Interviewer: What is the target, and where does the binder sit?

Designer: It is a glycerophosphoryl diester phosphodiesterase, an enzyme that hydrolyses glycerophosphodiesters. The site is a pocket of polar and aromatic side chains on strands, rimmed by loops and short helices. All structures and binding changes here come from computation, with no laboratory measurement.

Interviewer: The target sequence is MTRIVSHRGANTFAPENTFAAADIALGQGADYIELDVRESADGVLYVIHDETLDRTTNGTGPIGHMLSSEVDALDAGSWFGEAFTGAVVPRLDTYLEHLRGRAGVYLELKYCDPAKVVALVRDLGMVRDTFYFSFSEDMRRDLQVIAPEFRKMITLDIAKSPSLVGAVHHASIIEITVEQMRRPGIVAASRKAGLEIMVYYGGSDIDIHREIAAAGVDYINLDRPDLFDAARRDPDGAAA

The starting design, a 68-residue minibinder, is DPVEALLRAFAANDLDDAVEERLSEQFRRMPHADQKQILAELRRQYDAGELSEAQKDLFRILEHEHEH

The predicted pose of the binder on its target:
Amino acid sequence: MTRIVSHRGANTFAPENTFAAADIALGQGADYIELDVRESADGVLYVIHDETLDRTTNGTGPIGHMLSSEVDALDAGSWFGEAFTGAVVPRLDTYLEHLRGRAGVYLELKYCDPAKVVALVRDLGMVRDTFYFSFSEDMRRDLQVIAPEFRKMITLDIAKSPSLVGAVHHASIIEITVEQMRRPGIVAASRKAGLEIMVYYGGSDIDIHREIAAAGVDYINLDRPDLFDAARRDPDGAAA
Amino acid sequence: DPVEALLRAFAANDLDDAVEERLSEQFRRMPHADQKQILAELRRQYDAGELSEAQKDLFRILEHEHEH
Repeated sequence: MTRIVSHRGANTFAPENTFAAADIALGQGADYIELDVRESADGVLYVIHDETLDRTTNGTGPIGHMLSSEVDALDAGSWFGEAFTGAVVPRLDTYLEHLRGRAGVYLELKYCDPAKVVALVRDLGMVRDTFYFSFSEDMRRDLQVIAPEFRKMITLDIAKSPSLVGAVHHASIIEITVEQMRRPGIVAASRKAGLEIMVYYGGSDIDIHREIAAAGVDYINLDRPDLFDAARRDPDGAAA
Repeated sequence: DPVEALLRAFAANDLDDAVEERLSEQFRRMPHADQKQILAELRRQYDAGELSEAQKDLFRILEHEHEH
């Protein structure tokens, strides 16, 4: 059964990368919460996507130039809607504690000290409940040195071939797009390489959600947990 | 102008894996609005048939990183 990975939580129903977005995603049947990790000037790990605070908070400028006391005071919800005024930029430790025993976590490392992340995850006993990716080659390399036993994902675009995912990139999960999923041989080669397959789809086309569900991949990384859940409960579209 | 600098490097460079990673790192450090501006121009070039196969590959990586 395909596991639902909720991209930044239920980001169409609540502000992305917040506790509310995570809780709504769990209620919509998410198996994993995806989150983005960054670090403040004084070394505290936060859950936020952008390098800067401007889009998703009432703050401005790079989070890496902010003290944790300043980041903790921000409103990360009102940009999305008045009902979410006062939502915080979560600290990674409290966010992981909130999810522990409730969901798996896909941690995308944007810019942070990976040793801090590894230590935290080990301390919380969440190694088996987590997997990791970074677009930064240096970050992927550092994580592999520090925590070779942690489960890693890589995209097909970066790995260039399913056969390189394990051998070159030390990952056990390959992420592909819908177009790559449709490409002859990609799914088969990924399974032959012993990989779990994740399909990334942030769209709202219910027929595409049905197509992904029918493919029987291991994960879907998505913005709409509700639509994927609906798609697999009505695979032929008869309830439309 | 960091948007123009990245677009110029994208157009001028022989895009091997090392160059691809370097341009990806530059893009990654940019504000979200600047990333949107770059992707809009690269989308225009893609739709106009102006990108080589290597440039299409890098465009997909940058677009994926921005969305992801």

How do they meet?

Designer: The binder's fourth helix leads into the pocket, where its terminal His68 hydrogen-bonds to target Glu108 and Glu175. From its second helix, Glu20 pairs with target Lys160 and Arg28 lies against Phe135. Each round edits the parent sequence, the best design so far.

Interviewer: The first round is His64Met + His68Ile. What happens?

Designer: Predicted affinity is higher, and this becomes the parent sequence. His64 only grazed the target, whereas Met64 packs against Thr155, Glu175, Thr177 and Tyr200, plausibly because its flexible, nonpolar chain fills spare room. Ile68 gives up the histidine's side-chain hydrogen bonds but still touches target Phe135 and Tyr200. The pose shifts, and neither edit can be credited alone.

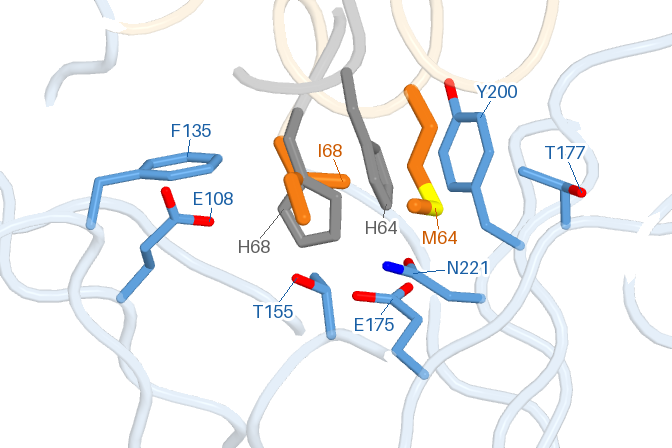
His64Met + His68Ile near target Phe135, Glu175 and Tyr200, with old side chains gray, new ones orange and target residues blue. Here and below, any dashes link polar atoms that lie close in one sampled model; the description keeps to bonds found in a majority of the models.

Interviewer: What about Ser24Asn + Ile61Gln, in the second and fourth helices?

Designer: That is predicted to be very damaging. Ile61 packed against target Asp157 and Gln180, while polar Gln61 just brushes Lys160. Asn24 loses serine's faint contact with Asp157, and the binder moves. Lost packing at 61 is a likely contributor.

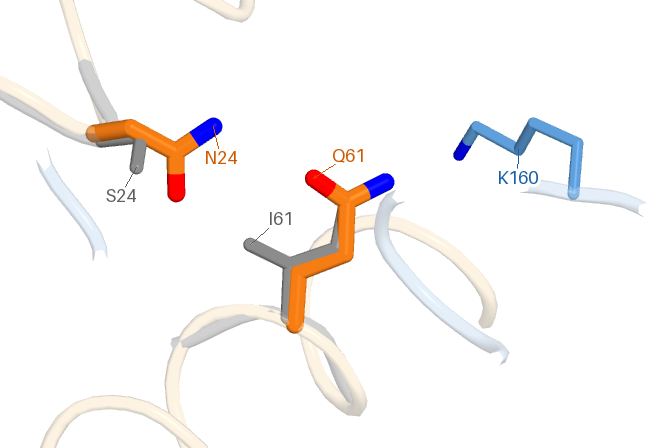
Ser24Asn + Ile61Gln near target Lys160, with the old binder laid onto the new pose.

Interviewer: And Arg60Glu + Met64Phe?

Designer: Predicted affinity is far lower, with no reliable placement of the binder. Arg60 formed a salt bridge with target Glu179, which glutamate would repel. Rigid phenylalanine may also fit poorly where methionine could bend.

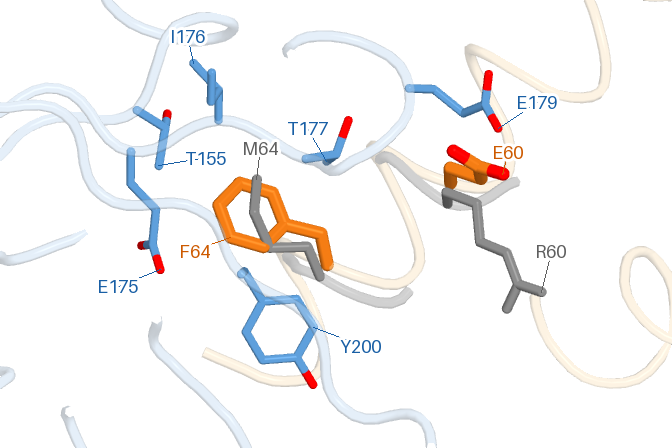
Arg60Glu + Met64Phe with target Glu175, Glu179 and Tyr200.

Interviewer: How does Arg28Phe + Glu67Gln fare?

Designer: The pair is predicted to be strongly damaging. Phe28 still touches target Phe135 but exchanges Ile158 for Lys110 and Ser136 in a shifted pose. Neutral Gln67 keeps backbone hydrogen bonds to target His7 and Arg8, but loses the Arg8 salt bridge and Tyr200 packing. Both edits remove a charge, and either could matter.

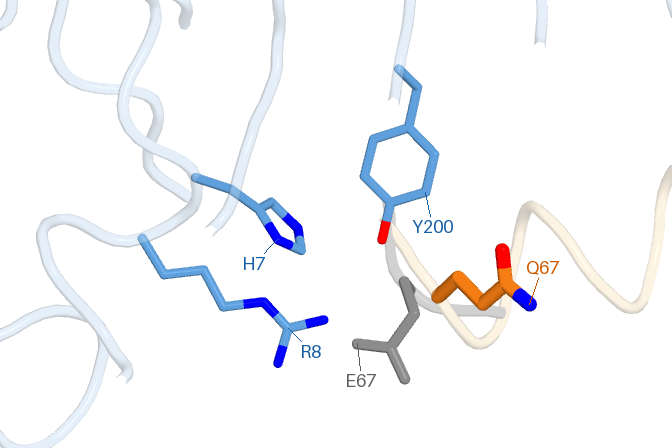
Glu67Gln beside target His7, Arg8 and Tyr200.

Interviewer: Next is Glu65Arg + Glu67Asp, near the binder's end.

Designer: Predicted affinity is much lower, and the pose is uncertain. Glu65 lay against target Phe135, close to the like charge of Asp157. Arginine should suit that charge, so perhaps its bulk is the trouble, or shorter Asp67 reaches target Arg8 less well.

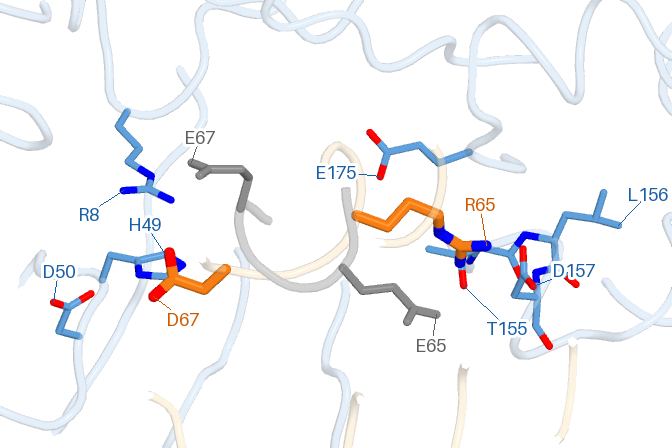
Glu65Arg + Glu67Asp laid onto the parent's pose, near target Arg8, His49 and Asp157.

Interviewer: What does Arg28Lys + Arg60Lys do?

Designer: It is predicted to be severely damaging, leaving no trustworthy pose. Arg28 packed on target Phe135 and Ile158, and Arg60 paired with Glu179. Both charges survive, which suggests that arginine's reach or flat guanidinium group matters at one or both positions.

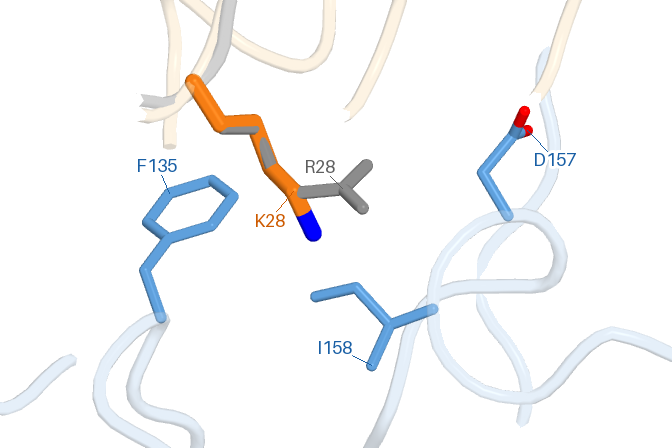
Arg28Lys laid onto the parent's pose, near target Phe135, Asp157 and Ile158.

Interviewer: And Met64Asn + Glu67Lys?

Designer: Predicted affinity is far lower, with no dependable binding position. Short, polar asparagine is unlikely to reproduce methionine's packing against target Tyr200, and lysine puts a positive charge where glutamate paired with target Arg8.

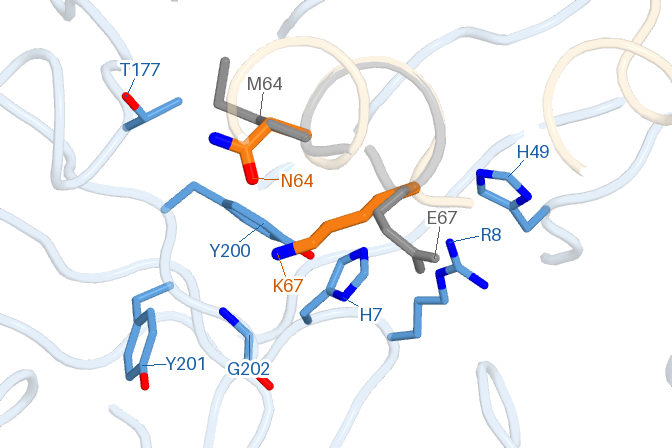
Met64Asn + Glu67Lys laid onto the parent's pose, near target Arg8, Thr177 and Tyr200.

Interviewer: What comes of Ile61Tyr + Ile68Lys?

Designer: This is predicted to be damaging. Lys68 gains a salt bridge to target Glu175 and a hydrogen bond to Tyr106, but bulkier Tyr61 leaves Asp157 and Gln180 for Phe135 and Ile158. As the pose shifts, binder Glu20 loses its salt bridge to Arg183. Attractive new contacts need not repay such a rearrangement.

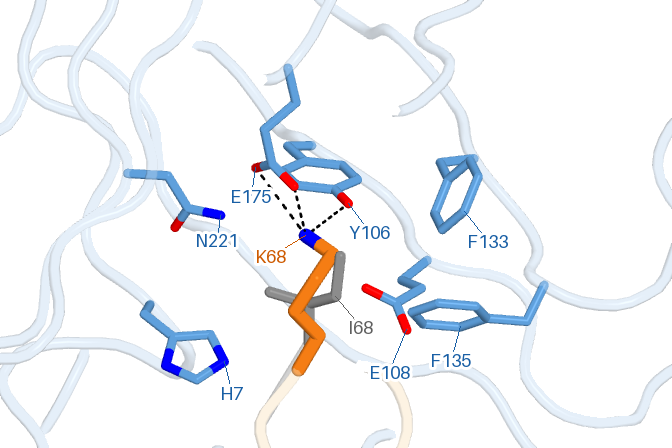
Ile68Lys among target Tyr106, Phe135 and Glu175.

Interviewer: What about Ser24Asp + Ile68Asp?

Designer: Predicted affinity is drastically lower, and the binder has no clear placement. Ser24 sat by target Asp157, and Ile68 packed on the aromatic rings of a pocket that also holds Glu108 and Glu175. Both edits probably bring negative charge into already acidic surroundings.

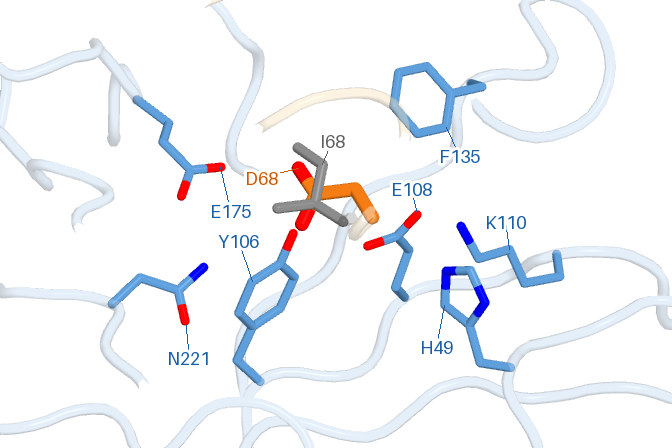
Ile68Asp laid onto the parent's pose, near target Glu108, Lys110 and Glu175.

Interviewer: How about Glu20Gln + Asp57Ala?

Designer: Predicted affinity is lower. Ala57 still touches target Glu179, without aspartate's like charge. Gln20 escapes the repulsion from Asp157 but loses the Arg183 salt bridge and all stable contact. That loss may outweigh the relief.

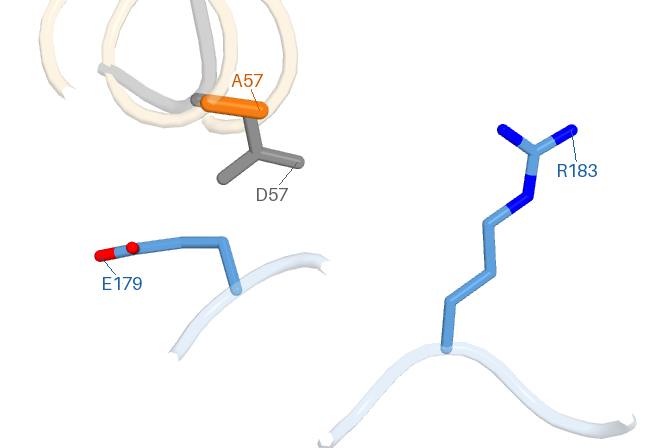
Asp57Ala near target Glu179 and Arg183.

Interviewer: Then comes Glu65Ala + Ile68His.

Designer: This is predicted to be advantageous, and it becomes the parent sequence, retaining Met64. Ala65 keeps the packing on target Phe135 without placing a negative charge near Asp157. The restored His68 touches Phe135 and Tyr200, as isoleucine did, and also hydrogen-bonds to Glu175. The pose shifts so that binder Glu20 again pairs with Lys160, and Glu21 bonds to the Glu137 backbone. Either edit may drive the gain.

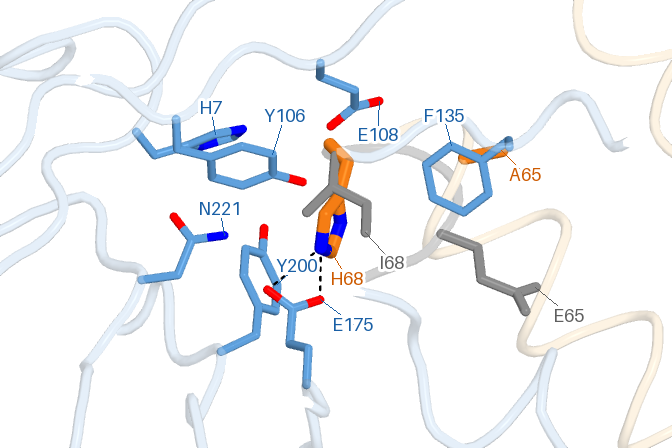
Glu65Ala + Ile68His with target Phe135, Glu175 and Tyr200.

Interviewer: From that parent sequence, what does Glu21Lys + Arg28Asp do?

Designer: Its predicted affinity is lower. Lys21 gains a salt bridge to target Asp138 but drops the bond to the Glu137 backbone. Asp28 gives up arginine's hydrogen bond to the Phe135 backbone and its packing on Phe135 and Ser136, pairing instead with Arg38, close to acidic Glu51. The new charge pairs seem a poor substitute.

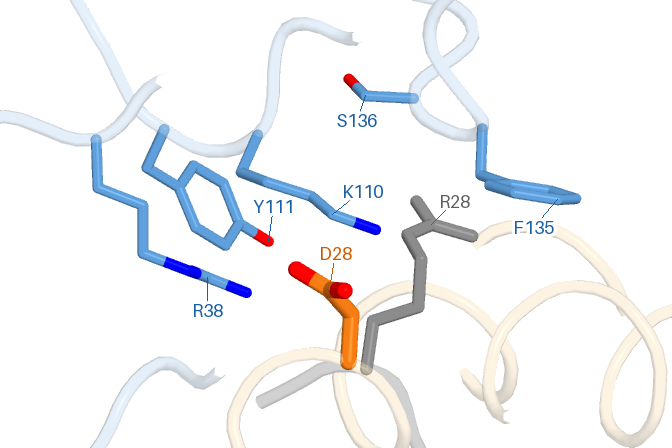
Arg28Asp near target Arg38, Phe135 and Ser136.

Interviewer: And Glu21Arg + Pro31Ile?

Designer: The combination is predicted to be damaging. Arg21 turns repulsion from target Glu137 into a salt bridge but, like lysine, loses the backbone hydrogen bond. Ile31 skims target Thr52 just as proline did. That lost bond may matter, or the binder's loop may need proline's stiffness.

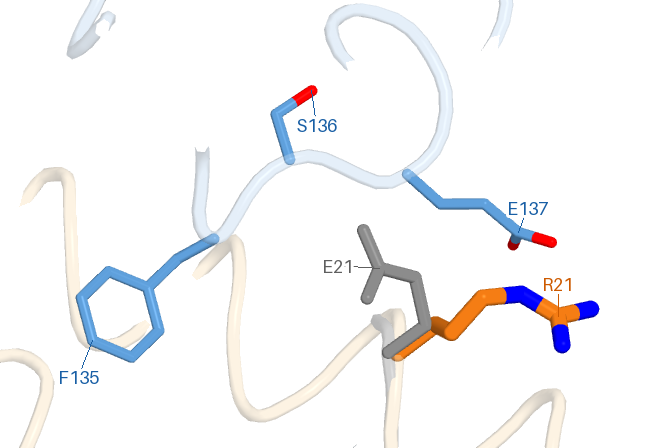
Glu21Arg beside target Phe135, Ser136 and Glu137.

Interviewer: What happens with Arg28Ser + Glu67Asp?

Designer: Predicted affinity is far lower. Asp67 preserves the backbone bonds to target His7 and Arg8, whereas little Ser28 loses Phe135 and Ser136 and only grazes Arg38 and Glu51. The contacts point toward position 28.

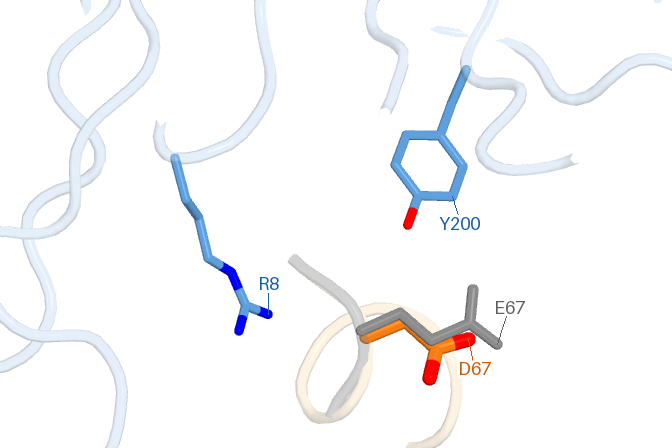
Glu67Asp near target Arg8 and Tyr200.

Interviewer: How does Arg29Tyr + Glu67Arg turn out?

Designer: It is predicted to be damaging. Tyr29 packs on target Glu51, which arginine hardly reached, and Arg67 keeps the backbone bonds while adding contact with Tyr200. These contacts don't explain the decline, though a positive charge near target Arg8 may be unwelcome.

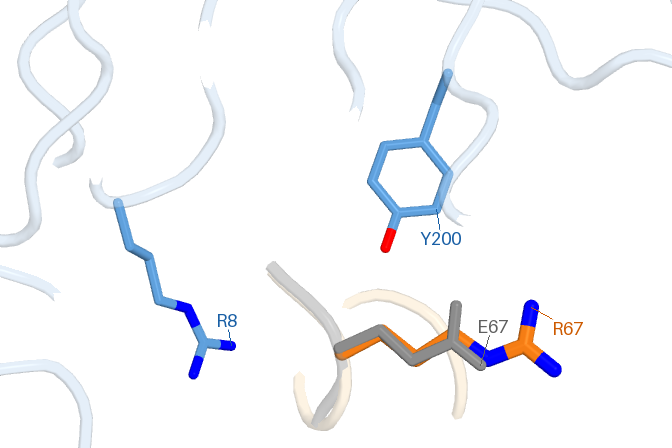
Glu67Arg near target Arg8 and Tyr200.

Interviewer: And Arg28Met + Arg60Asn?

Designer: Predicted affinity is lower. Position 60 only brushes target Asp157, before and after. Met28 packs on Tyr111 and Phe135, but its side chain cannot donate arginine's hydrogen bond to the Phe135 backbone. Packing alone seems insufficient, even with binder Glu25 gaining bonds to Tyr111 and Ser136.

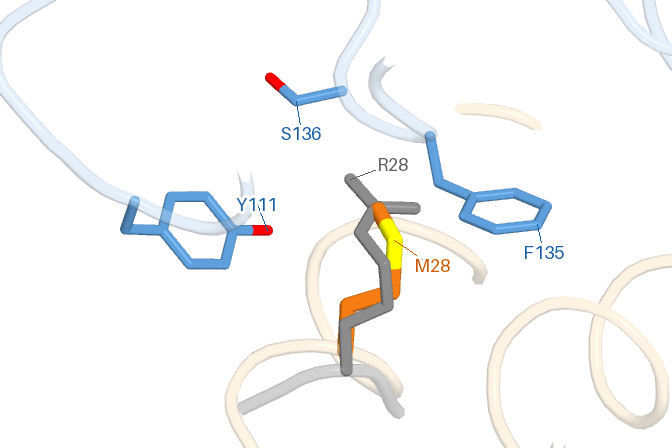
Arg28Met beside target Tyr111, Phe135 and Ser136.

Interviewer: What about Arg28Ala + Arg29Glu?

Designer: That is predicted to be highly damaging. Ala28 is too short to hold target Phe135 and Ser136, and Glu29 brings an acid into faint contact with Glu51. Binder His68 also loses its packing on Glu175. The result resembles that with serine at 28.

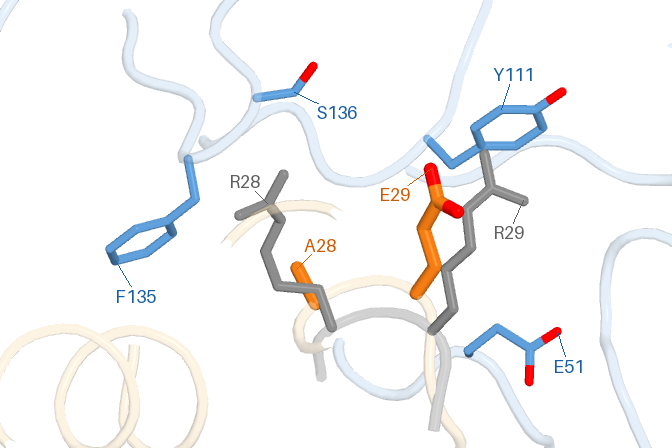
Arg28Ala + Arg29Glu near target Glu51, Tyr111, Phe135 and Ser136.

Interviewer: And Asp17Pro + Glu67Asp?

Designer: This is predicted to be tolerated, with essentially no change, so the parent sequence stays. Pro17 loses only a marginal contact with target Lys160, and Asp67 keeps the backbone bonds to His7 and Arg8. That suggests Arg28Ser caused most of the earlier loss when paired with Glu67Asp.

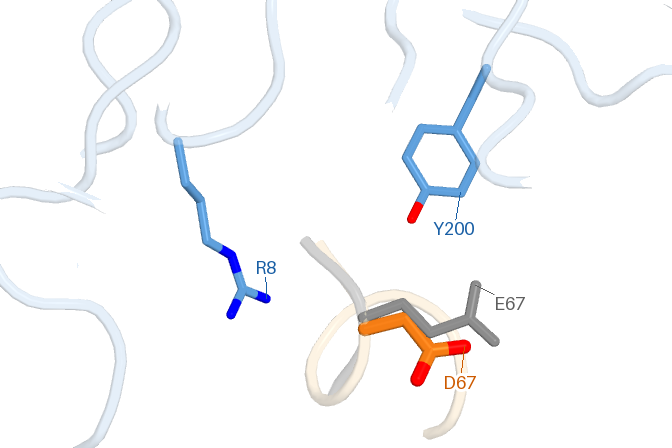
Glu67Asp with target Arg8 and Tyr200.

Interviewer: Which design is best overall?

Designer: The one carrying His64Met + Glu65Ala, with His68 restored. Its predicted affinity is far higher than the starting design's, and its interface is modelled with confidence.

Its sequence is DPVEALLRAFAANDLDDAVEERLSEQFRRMPHADQKQILAELRRQYDAGELSEAQKDLFRILEMAHEH

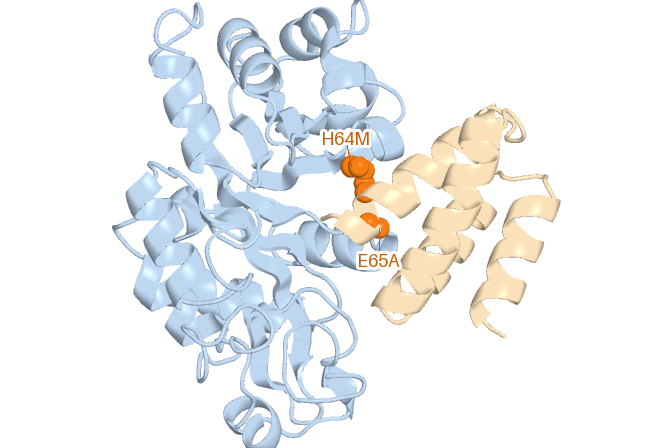
The whole final complex, with the target pale blue, the binder pale orange and side chains that differ from the start as orange spheres.

Interviewer: So what does this target want from a binder?

Designer: The predictions favor a binder that reaches into the pocket and grips the rim, although paired edits make each position's role an inference. In the pocket, they favor flexible, nonpolar Met64 against target Phe135 and Tyr200, small, neutral Ala65 on Phe135, and His68 bonding to Glu175. Position 67 holds target His7 and Arg8 through its backbone, with glutamate or aspartate acceptable in the final design.

On the rim, they favor Arg28, which both packs on target Phe135 and bonds to its backbone; every variant replacing it has lower predicted affinity. Ile61 supplies compact packing on Asp157, Glu20 a negative charge for Lys160, and Glu21 a hydrogen bond to the Glu137 backbone.

They argue against small side chains at 28, acids at 24 or 68, positive charges at 21 or 67, and polar or aromatic replacements for Ile61 and Met64. They also warn against trading an established backbone hydrogen bond for a new salt bridge.